# Point mutations in a minibinder against a Lacticaseibacillus DUF3284 protein

Target, a DUF3284 domain-containing protein from Lacticaseibacillus: MKIVQTLNIPVTYFYAKVIDSVLYDIKQQTGQSLRPERLQGFEYKKDFSRGHKARVKITKNVINSSYHFETTTTGGIFKVSYDMLPTTDNKTQVTYEETSEFRSPIQAMNQKIAGFLVGVKRKKNFTRMLNAIERSYDPA

Starting minibinder: DDKYEILFNIFKDADNADDFLIKLEQFLDFYKFVADDDDEVGQRVIRQLQRLVDKIIKVADHADEDDMYEDFKDFMDDYLNDDDD

Structure prediction before any mutation:
């Protein structure tokens, strides 16, 4: 899934919201208060419902430019990329991409079928979340 | 409905349901962090997503396939037919 959307907010604000979310999650899951410069390469275990744990690794963190991570589950690896470019009039073009790597060809086929049937709703919900970030910006 | 049966046969494998649930929960955590408490539009979507998480957990916890299919249909109706509010 790939989404490109321009938000009427500065890139510094968008990047800060993403990074603050990541730092909050790491604090909740591990008790650690990391500095942002220590994020790239950091791995932690995240607890999910039904007693499941997944490993999250931050694979890229470039200030005001990109934040990438991957989540390793029993089904495979889920990769997420946030890339951001400042545009004219102090706006930000956000490129969001997610991809999945599966353990088997049967699993990959099953997830392709599921993705076709439910993918439109995933995109809609992500757009709604980007709009919520935009609404939170108060240029005072 | 044919699409519900296809998706159910995929989701009744616990690895597939858990994979979907983990992705949804991870997204919901992020959305909860970024949306302001007084953002009524955002908070309504967060409540919808939380309801979906609760329904897929219920589906995943069933031991009886017939009960699982009934809850899966309820989840799919909610997920695919979410309204504009």
């Amino acid at each position: 899934m790939k989404i490109v959307q321009t938000l009427n907010i500065p890139v510094t604000y968008f990047y800060a919201k993403v990074i603050d979310s990541v730092l909050y999650d790491i604090k909740q899951q591990t008790g650690q208060s990391l500095r942002p410069e220590r994020l790239q390469g950091f791995e932690y275990k995240k607890d999910f419902s039904r007693g499941h744990k997944a490993r999250v690794k931050i694979t890229k963190n470039v200030i005001n430019s990109s934040y990438h991570f991957e989540t390793t589950t029993t089904g495979g690896i889920f990769k997420v990329s946030y890339d951001m470019l400042p545009t004219t009039d102090n706006k930000t073009q956000v490129t969001y991409e997610e991809t999945s790597e599966f353990r088997s060809p049967i699993q990959a086929m099953n997830q392709k079928i599921a993705g076709f049937l439910v993918g439109v709703k995933r995109k809609k919900n992500f757009t709604r979340m980007l709009n919520a970030i935009e609404r939170s910006y108060d240029p005072a | 409905d044919d699409k519900y049966e296809i998706l159910f046969n995929i989701f009744k494998d616990a690895d597939n349901a858990d994979d979907f649930l983990i992705k949804l929960e991870q997204f919901l955590d992020f959305y909860k962090f970024v949306a302001d408490d007084d953002d009524e539009v955002g908070q309504r979507v967060i409540r919808q997503l939380q309801r979906l998480v609760d329904k897929i957990i219920k589906v995943a916890d069933h031991a009886d396939e017939d009960d699982m299919y009934e809850d899966f249909k309820d989840f799919m109706d909610d997920y695919l037919n979410d309204d504009d509010d």

The binder's helix 2 lies across a site built from helices and strands. It meets aromatic target residues, including F48, F78, Y82 and F126, flanked by basic ones such as K46, R50, K121 and R128. Binder helix 1 rests on target A114 and L117.

All structures and outcomes here are computed, and none has been checked by experiment. Each variant is compared with the reference, the best design up to that point.

## 1. F33→H

Binder F33 packs against target D20, S21 and Y24. F33→H is predicted to leave binding essentially unchanged, so the starting design remains the reference. Histidine touches the same residues, suggesting that this partly polar patch accepts either ring.

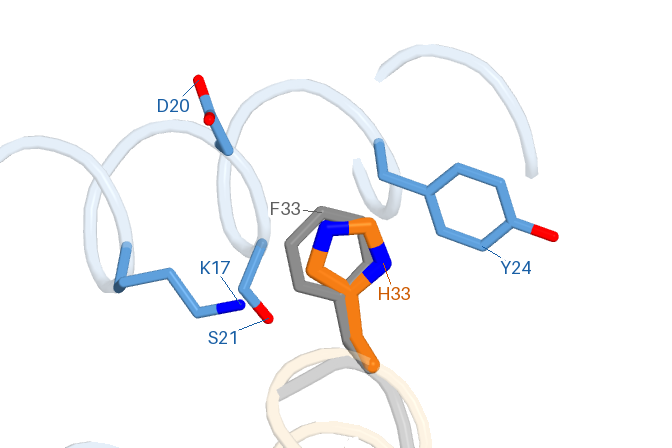
F33→H beside target D20, S21 and Y24, with the old side chain gray, the new one orange and target residues blue. These views use one predicted model apiece and draw its polar contacts as dashes; only those that persist from model to model count as bonds in the text.

## 2. D29→N and F33→G

Binder D29 forms a salt bridge with target K46 but lies near the like-charged target D25, while F33 covers target D20, S21 and Y24. With D29→N and F33→G, the binder is modelled as about as tight as the reference, and neither is kept.

Both new residues make only marginal contact, and binder D36 gains a salt bridge to target K17. Neither original side chain appears essential, although losses and gains may cancel.

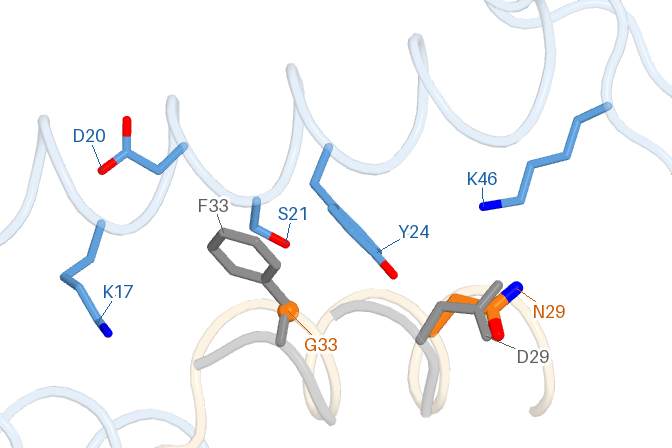
D29→N and F33→G with target K17, D20, S21, Y24 and K46.

## 3. F27→R

Binder F27 packs against target N125, F126 and M129. Prediction places F27→R above the reference, and this variant becomes the new reference.

The arginine forms a salt bridge with target E98 and lies against target R122. Pairing with E98 plausibly outweighs the nearby positive charge and the lost aromatic packing. Helix 1 may also contribute, since binder K3, L7 and I10 gain contacts with target L117, V118 and A114, respectively.

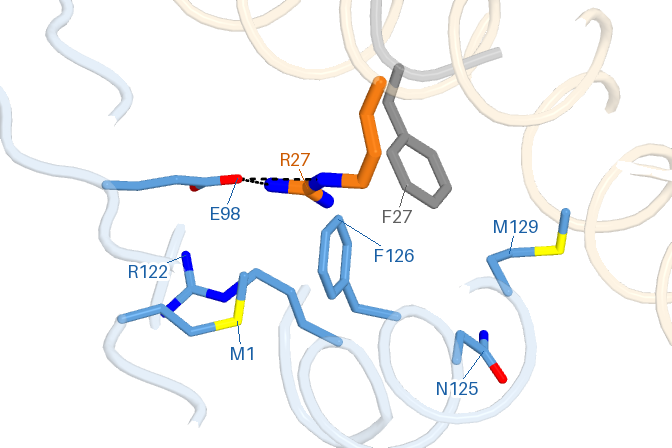
F27→R with target E98, R122, N125, F126 and M129.

## 4. A60→F

Binder A60, in helix 3, sits against target R50. If the binder takes on A60→F, its predicted engagement is severely impaired, and the mutation is dropped.

The phenylalanine still touches R50, but the helix 1 contacts gained in variant 3 disappear. A bulky ring may shift the whole binder, though the contacts alone do not explain so large a decline.

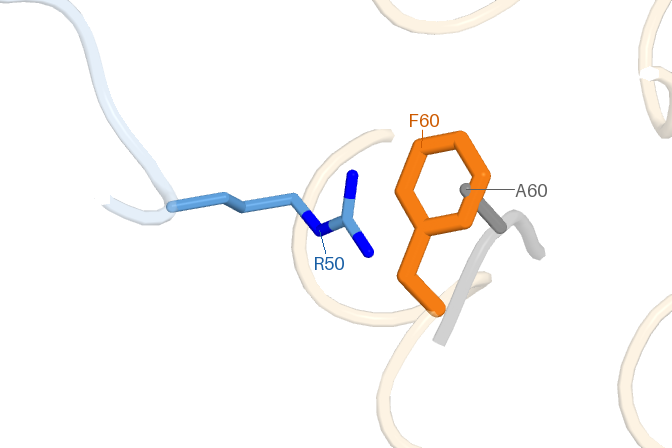
A60→F next to target R50.

## 5. K23→V

Binder K23 packs on target F78 and hydrogen-bonds to target Q111. K23→V makes little difference to computed binding and is not adopted.

Valine retains F78 and also touches target E98, while the backbone of binder F20 picks up a hydrogen bond to Q111. The lysine's charge therefore seems dispensable.

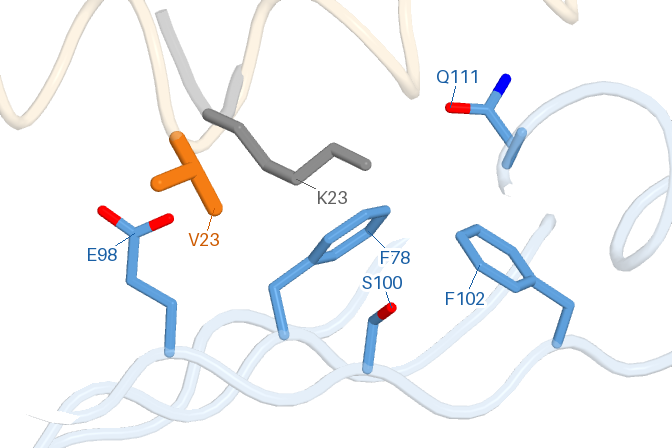
K23→V with target F78, E98 and Q111.

## 6. I10→A

Binder I10, in helix 1, contacts target N110, I113 and A114. The I10→A variant is expected to bind about as tightly as the reference, which stands.

Alanine only grazes A114. New hydrogen bonds from binder N16 to target Q111 and from binder D19 to the backbone of target G75 may compensate, or the lost packing may simply matter little.

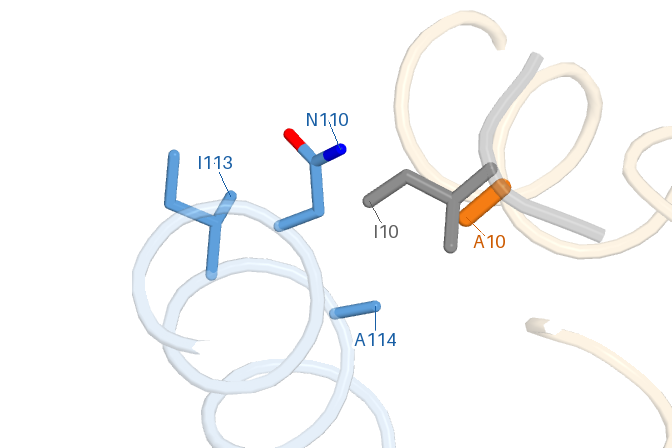
I10→A with target N110, I113 and A114.

## 7. E25→D and R27→Y

Binder E25 packs on target F48 and S49 and hydrogen-bonds to both the side chain and backbone of S49. Binder R27 pairs with target E98. Modelling puts E25→D with R27→Y far below the reference, and both are discarded.

The complex cannot be modelled with confidence, so no new contacts can be assigned. The shorter aspartate may fail to reach S49, and tyrosine cannot form the salt bridge, but their separate effects are unknown.

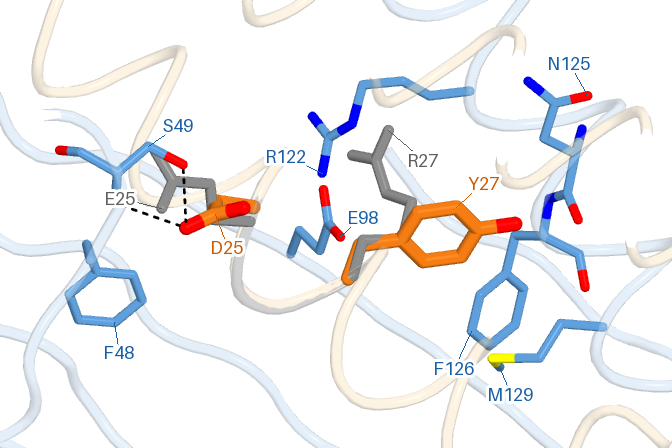
E25→D and R27→Y with target F48, S49, E98 and R122.

## 8. A35→I

Binder A35, in a loop, makes only glancing contact with target M129 and A132. With A35→I, predicted engagement is preserved, and the reference stays the same.

Isoleucine packs against both residues, as suits their nonpolar character. Neighbouring contacts also rearrange, with binder F30 exchanging target F126 for S21 and M129, which may offset any benefit.

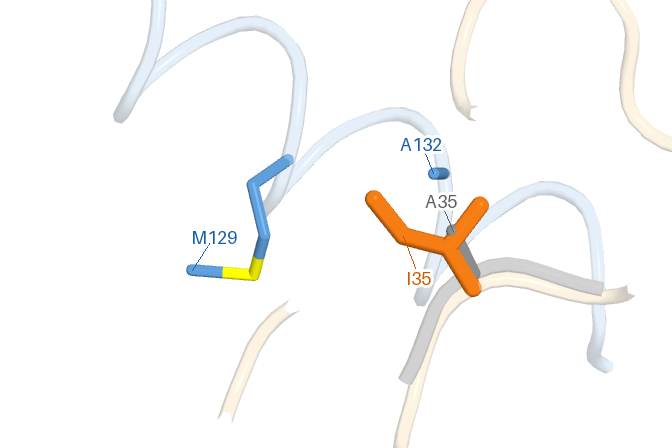
A35→I against target M129 and A132.

## 9. D19→E and L49→N

Binder D19 hydrogen-bonds to target T73 and Q107 and touches target F102, whereas binder L49 has no consistent target contact. Together, D19→E and L49→N improve predicted binding, and both join R27 in the reference.

E19 keeps the T73 hydrogen bond, gives up the one to Q107, and packs along T73, G75 and F102. N49 adds a hydrogen bond from helix 3 to target N125. Longer reach at position 19 and a polar partner for N125 could each help, but neither mutation is tested alone.

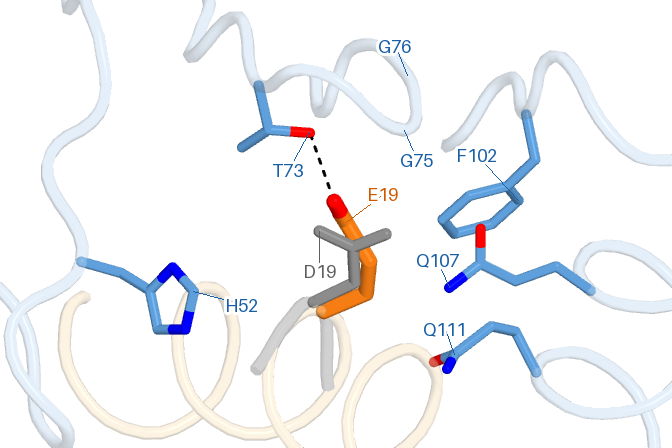
D19→E with target T73, G75, F102 and Q107.

## 10. Q26→F

Binder Q26 lies among target K46, F48, T71 and F78, with a hydrogen bond to T71. The Q26→F variant is modelled as binding on a par with the reference and is set aside.

The ring retains these neighbours and reaches target V56 and F69. Wider hydrophobic contact probably just balances the lost hydrogen bond.

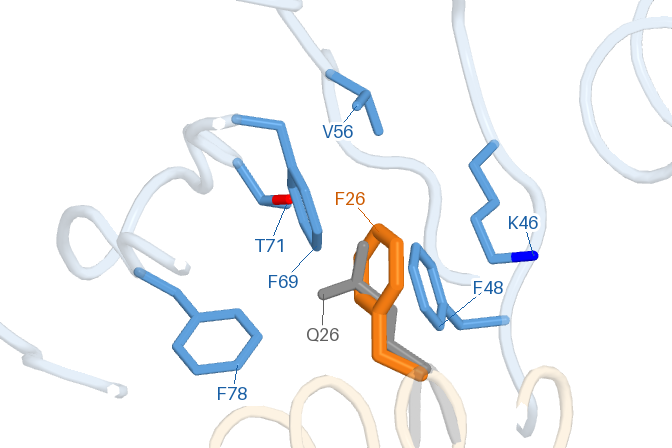
Q26→F among target K46, F48, V56, F69, T71 and F78.

## 11. F33→H

In the current reference, binder F33 still rests on target D20, S21 and Y24. Prediction places F33→H level with this reference too, and it is not retained.

Histidine preserves the packing and adds a hydrogen bond to the S21 backbone. As in variants 1 and 2, the position seems to tolerate substitution.

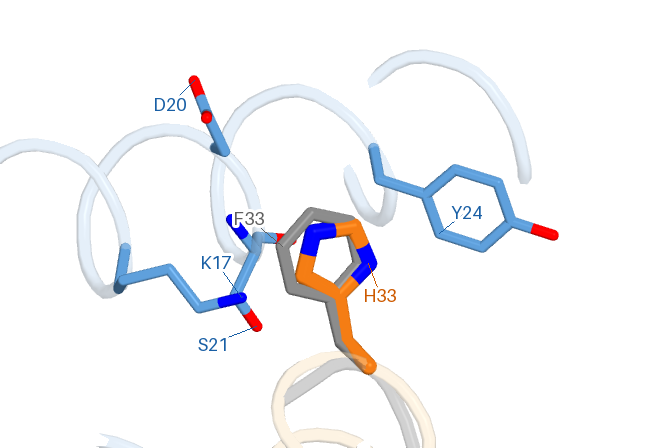
F33→H with target K17, D20, S21 and Y24.

## 12. E65→D

Binder E65 occupies a loop with no persistent target contact. If it undergoes E65→D, engagement is expected to stay much the same, so the reference holds. The aspartate also stays off the target and keeps the charge, which likely explains the result.

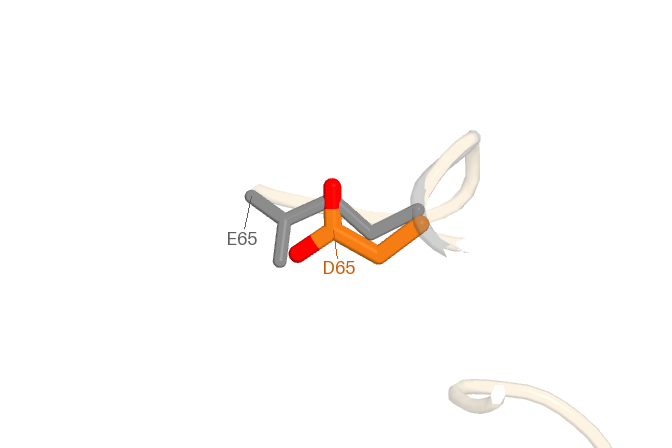
E65→D, with no target residue near enough to be drawn.

## 13. N16→S

Binder N16 touches target N110, and its backbone hydrogen-bonds to target Q111. N16→S has no clear effect on predicted binding and is not carried forward.

Serine keeps the backbone bond and hydrogen-bonds to target Q107 and N110, while the backbone of binder D15 loses its bond to Q107. This looks like an even exchange of polar contacts.

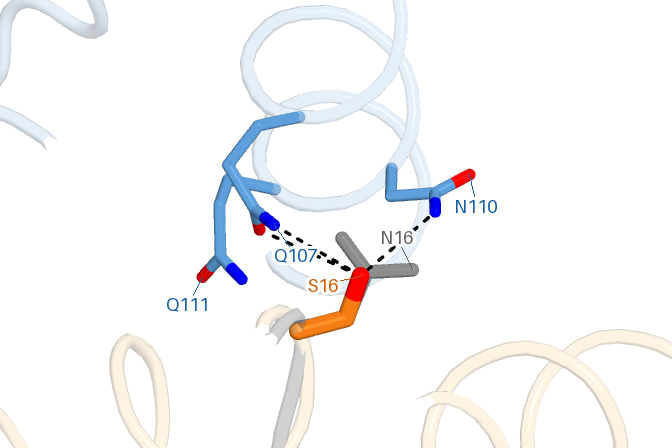
N16→S with target Q107, N110 and Q111.

## 14. N16→S and F33→H

Binder N16 contacts target N110 and Q111, and binder F33 contacts target D20, S21 and Y24. Combining N16→S and F33→H gives a binder computed to be about as tight as the reference, which is retained.

Each new residue repeats the contacts it makes alone in variant 11 or 13. The sites appear largely independent, with no added benefit from pairing the mutations.

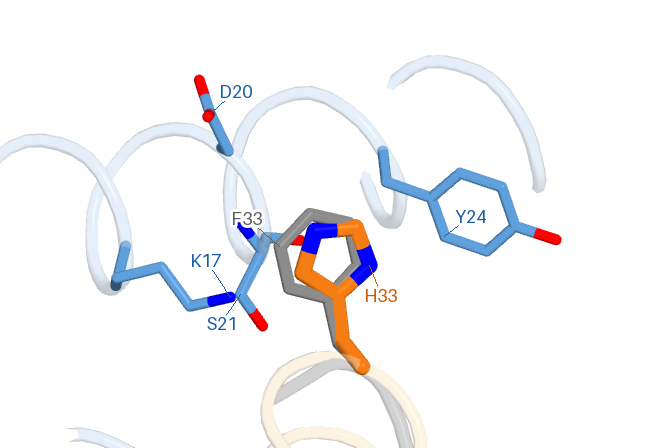
F33→H in the double mutant, with target K17, D20, S21 and Y24.

## 15. D82→F

Binder D82, near the C terminus, hydrogen-bonds to target K121 through its backbone. Modelling ranks D82→F alongside the reference, and the aspartate stays.

The backbone bond survives, probably because it does not depend on the side chain. Binder Q48 loses its own hydrogen bond to K121 without evident cost.

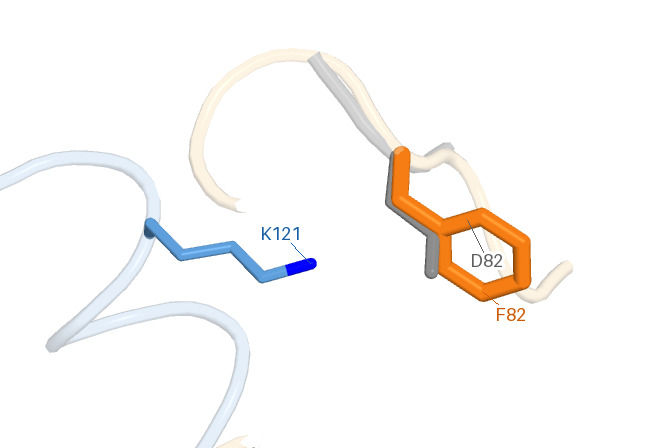
D82→F near target K121.

## 16. N16→Q and Q26→Y

Binder N16 meets target N110 and Q111, while binder Q26 packs on target K46, F48 and F78 and hydrogen-bonds to target T71. With N16→Q and Q26→Y, predicted engagement is preserved, and neither is adopted.

Q16 adds a side-chain hydrogen bond to Q111. Y26 leaves K46, F48 and T71, packs on target F69, F78, V80 and Y82, and hydrogen-bonds to Y82. As with phenylalanine, an aromatic residue at position 26 seems to trade one set of interactions for another.

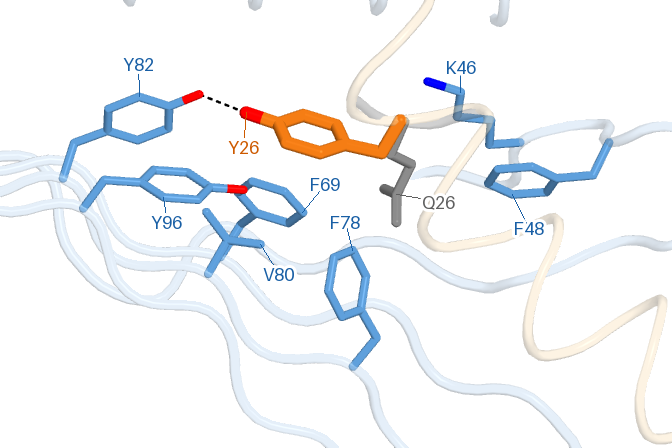
Q26→Y with target K46, F48, F69, F78, V80 and Y82.

## Final design and what the target favors

The best design is variant 9, which carries D19→E, F27→R and L49→N. It is predicted to bind far better than the starting design, with a confidently modelled interface.

Final sequence: DDKYEILFNIFKDADNADEFLIKLEQRLDFYKFVADDDDEVGQRVIRQNQRLVDKIIKVADHADEDDMYEDFKDFMDDYLNDDDD

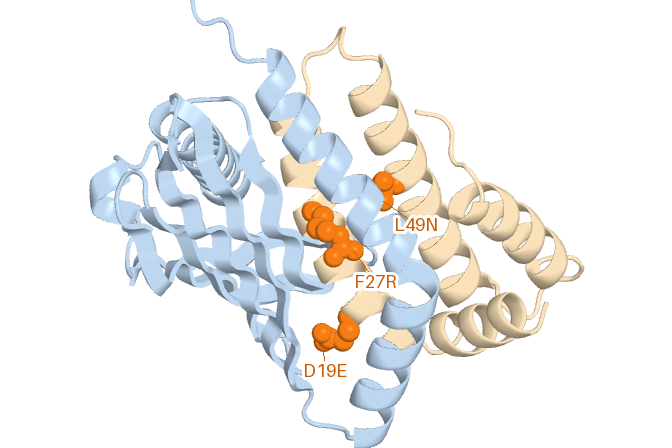
The final complex, with the target pale blue, the binder pale orange and the mutated side chains as orange spheres.

The predictions favor an interface carried by helix 2, with well-placed polar residues among its hydrophobic ones. The clearest preference is for arginine at binder position 27, opposite target E98. Glutamate at 19, along target T73 and F102, and asparagine at 49, facing target N125, are favored as a pair.

The models also retain nonpolar binder L7, I22 and F30, against target L117, F48 and F126 respectively, and acidic binder D18 and D61 against target R50, although no variant tests these positions. Binder positions 10, 16, 23, 26, 29, 33, 35, 65 and 82 accept the substitutions tried, but extra packing or hydrogen bonds there bring no clear predicted gain.

The predictions argue against a bulky ring at binder position 60, where alanine fits beside target R50. They also argue against shortening binder E25, the partner of target S49, while replacing binder R27 with tyrosine.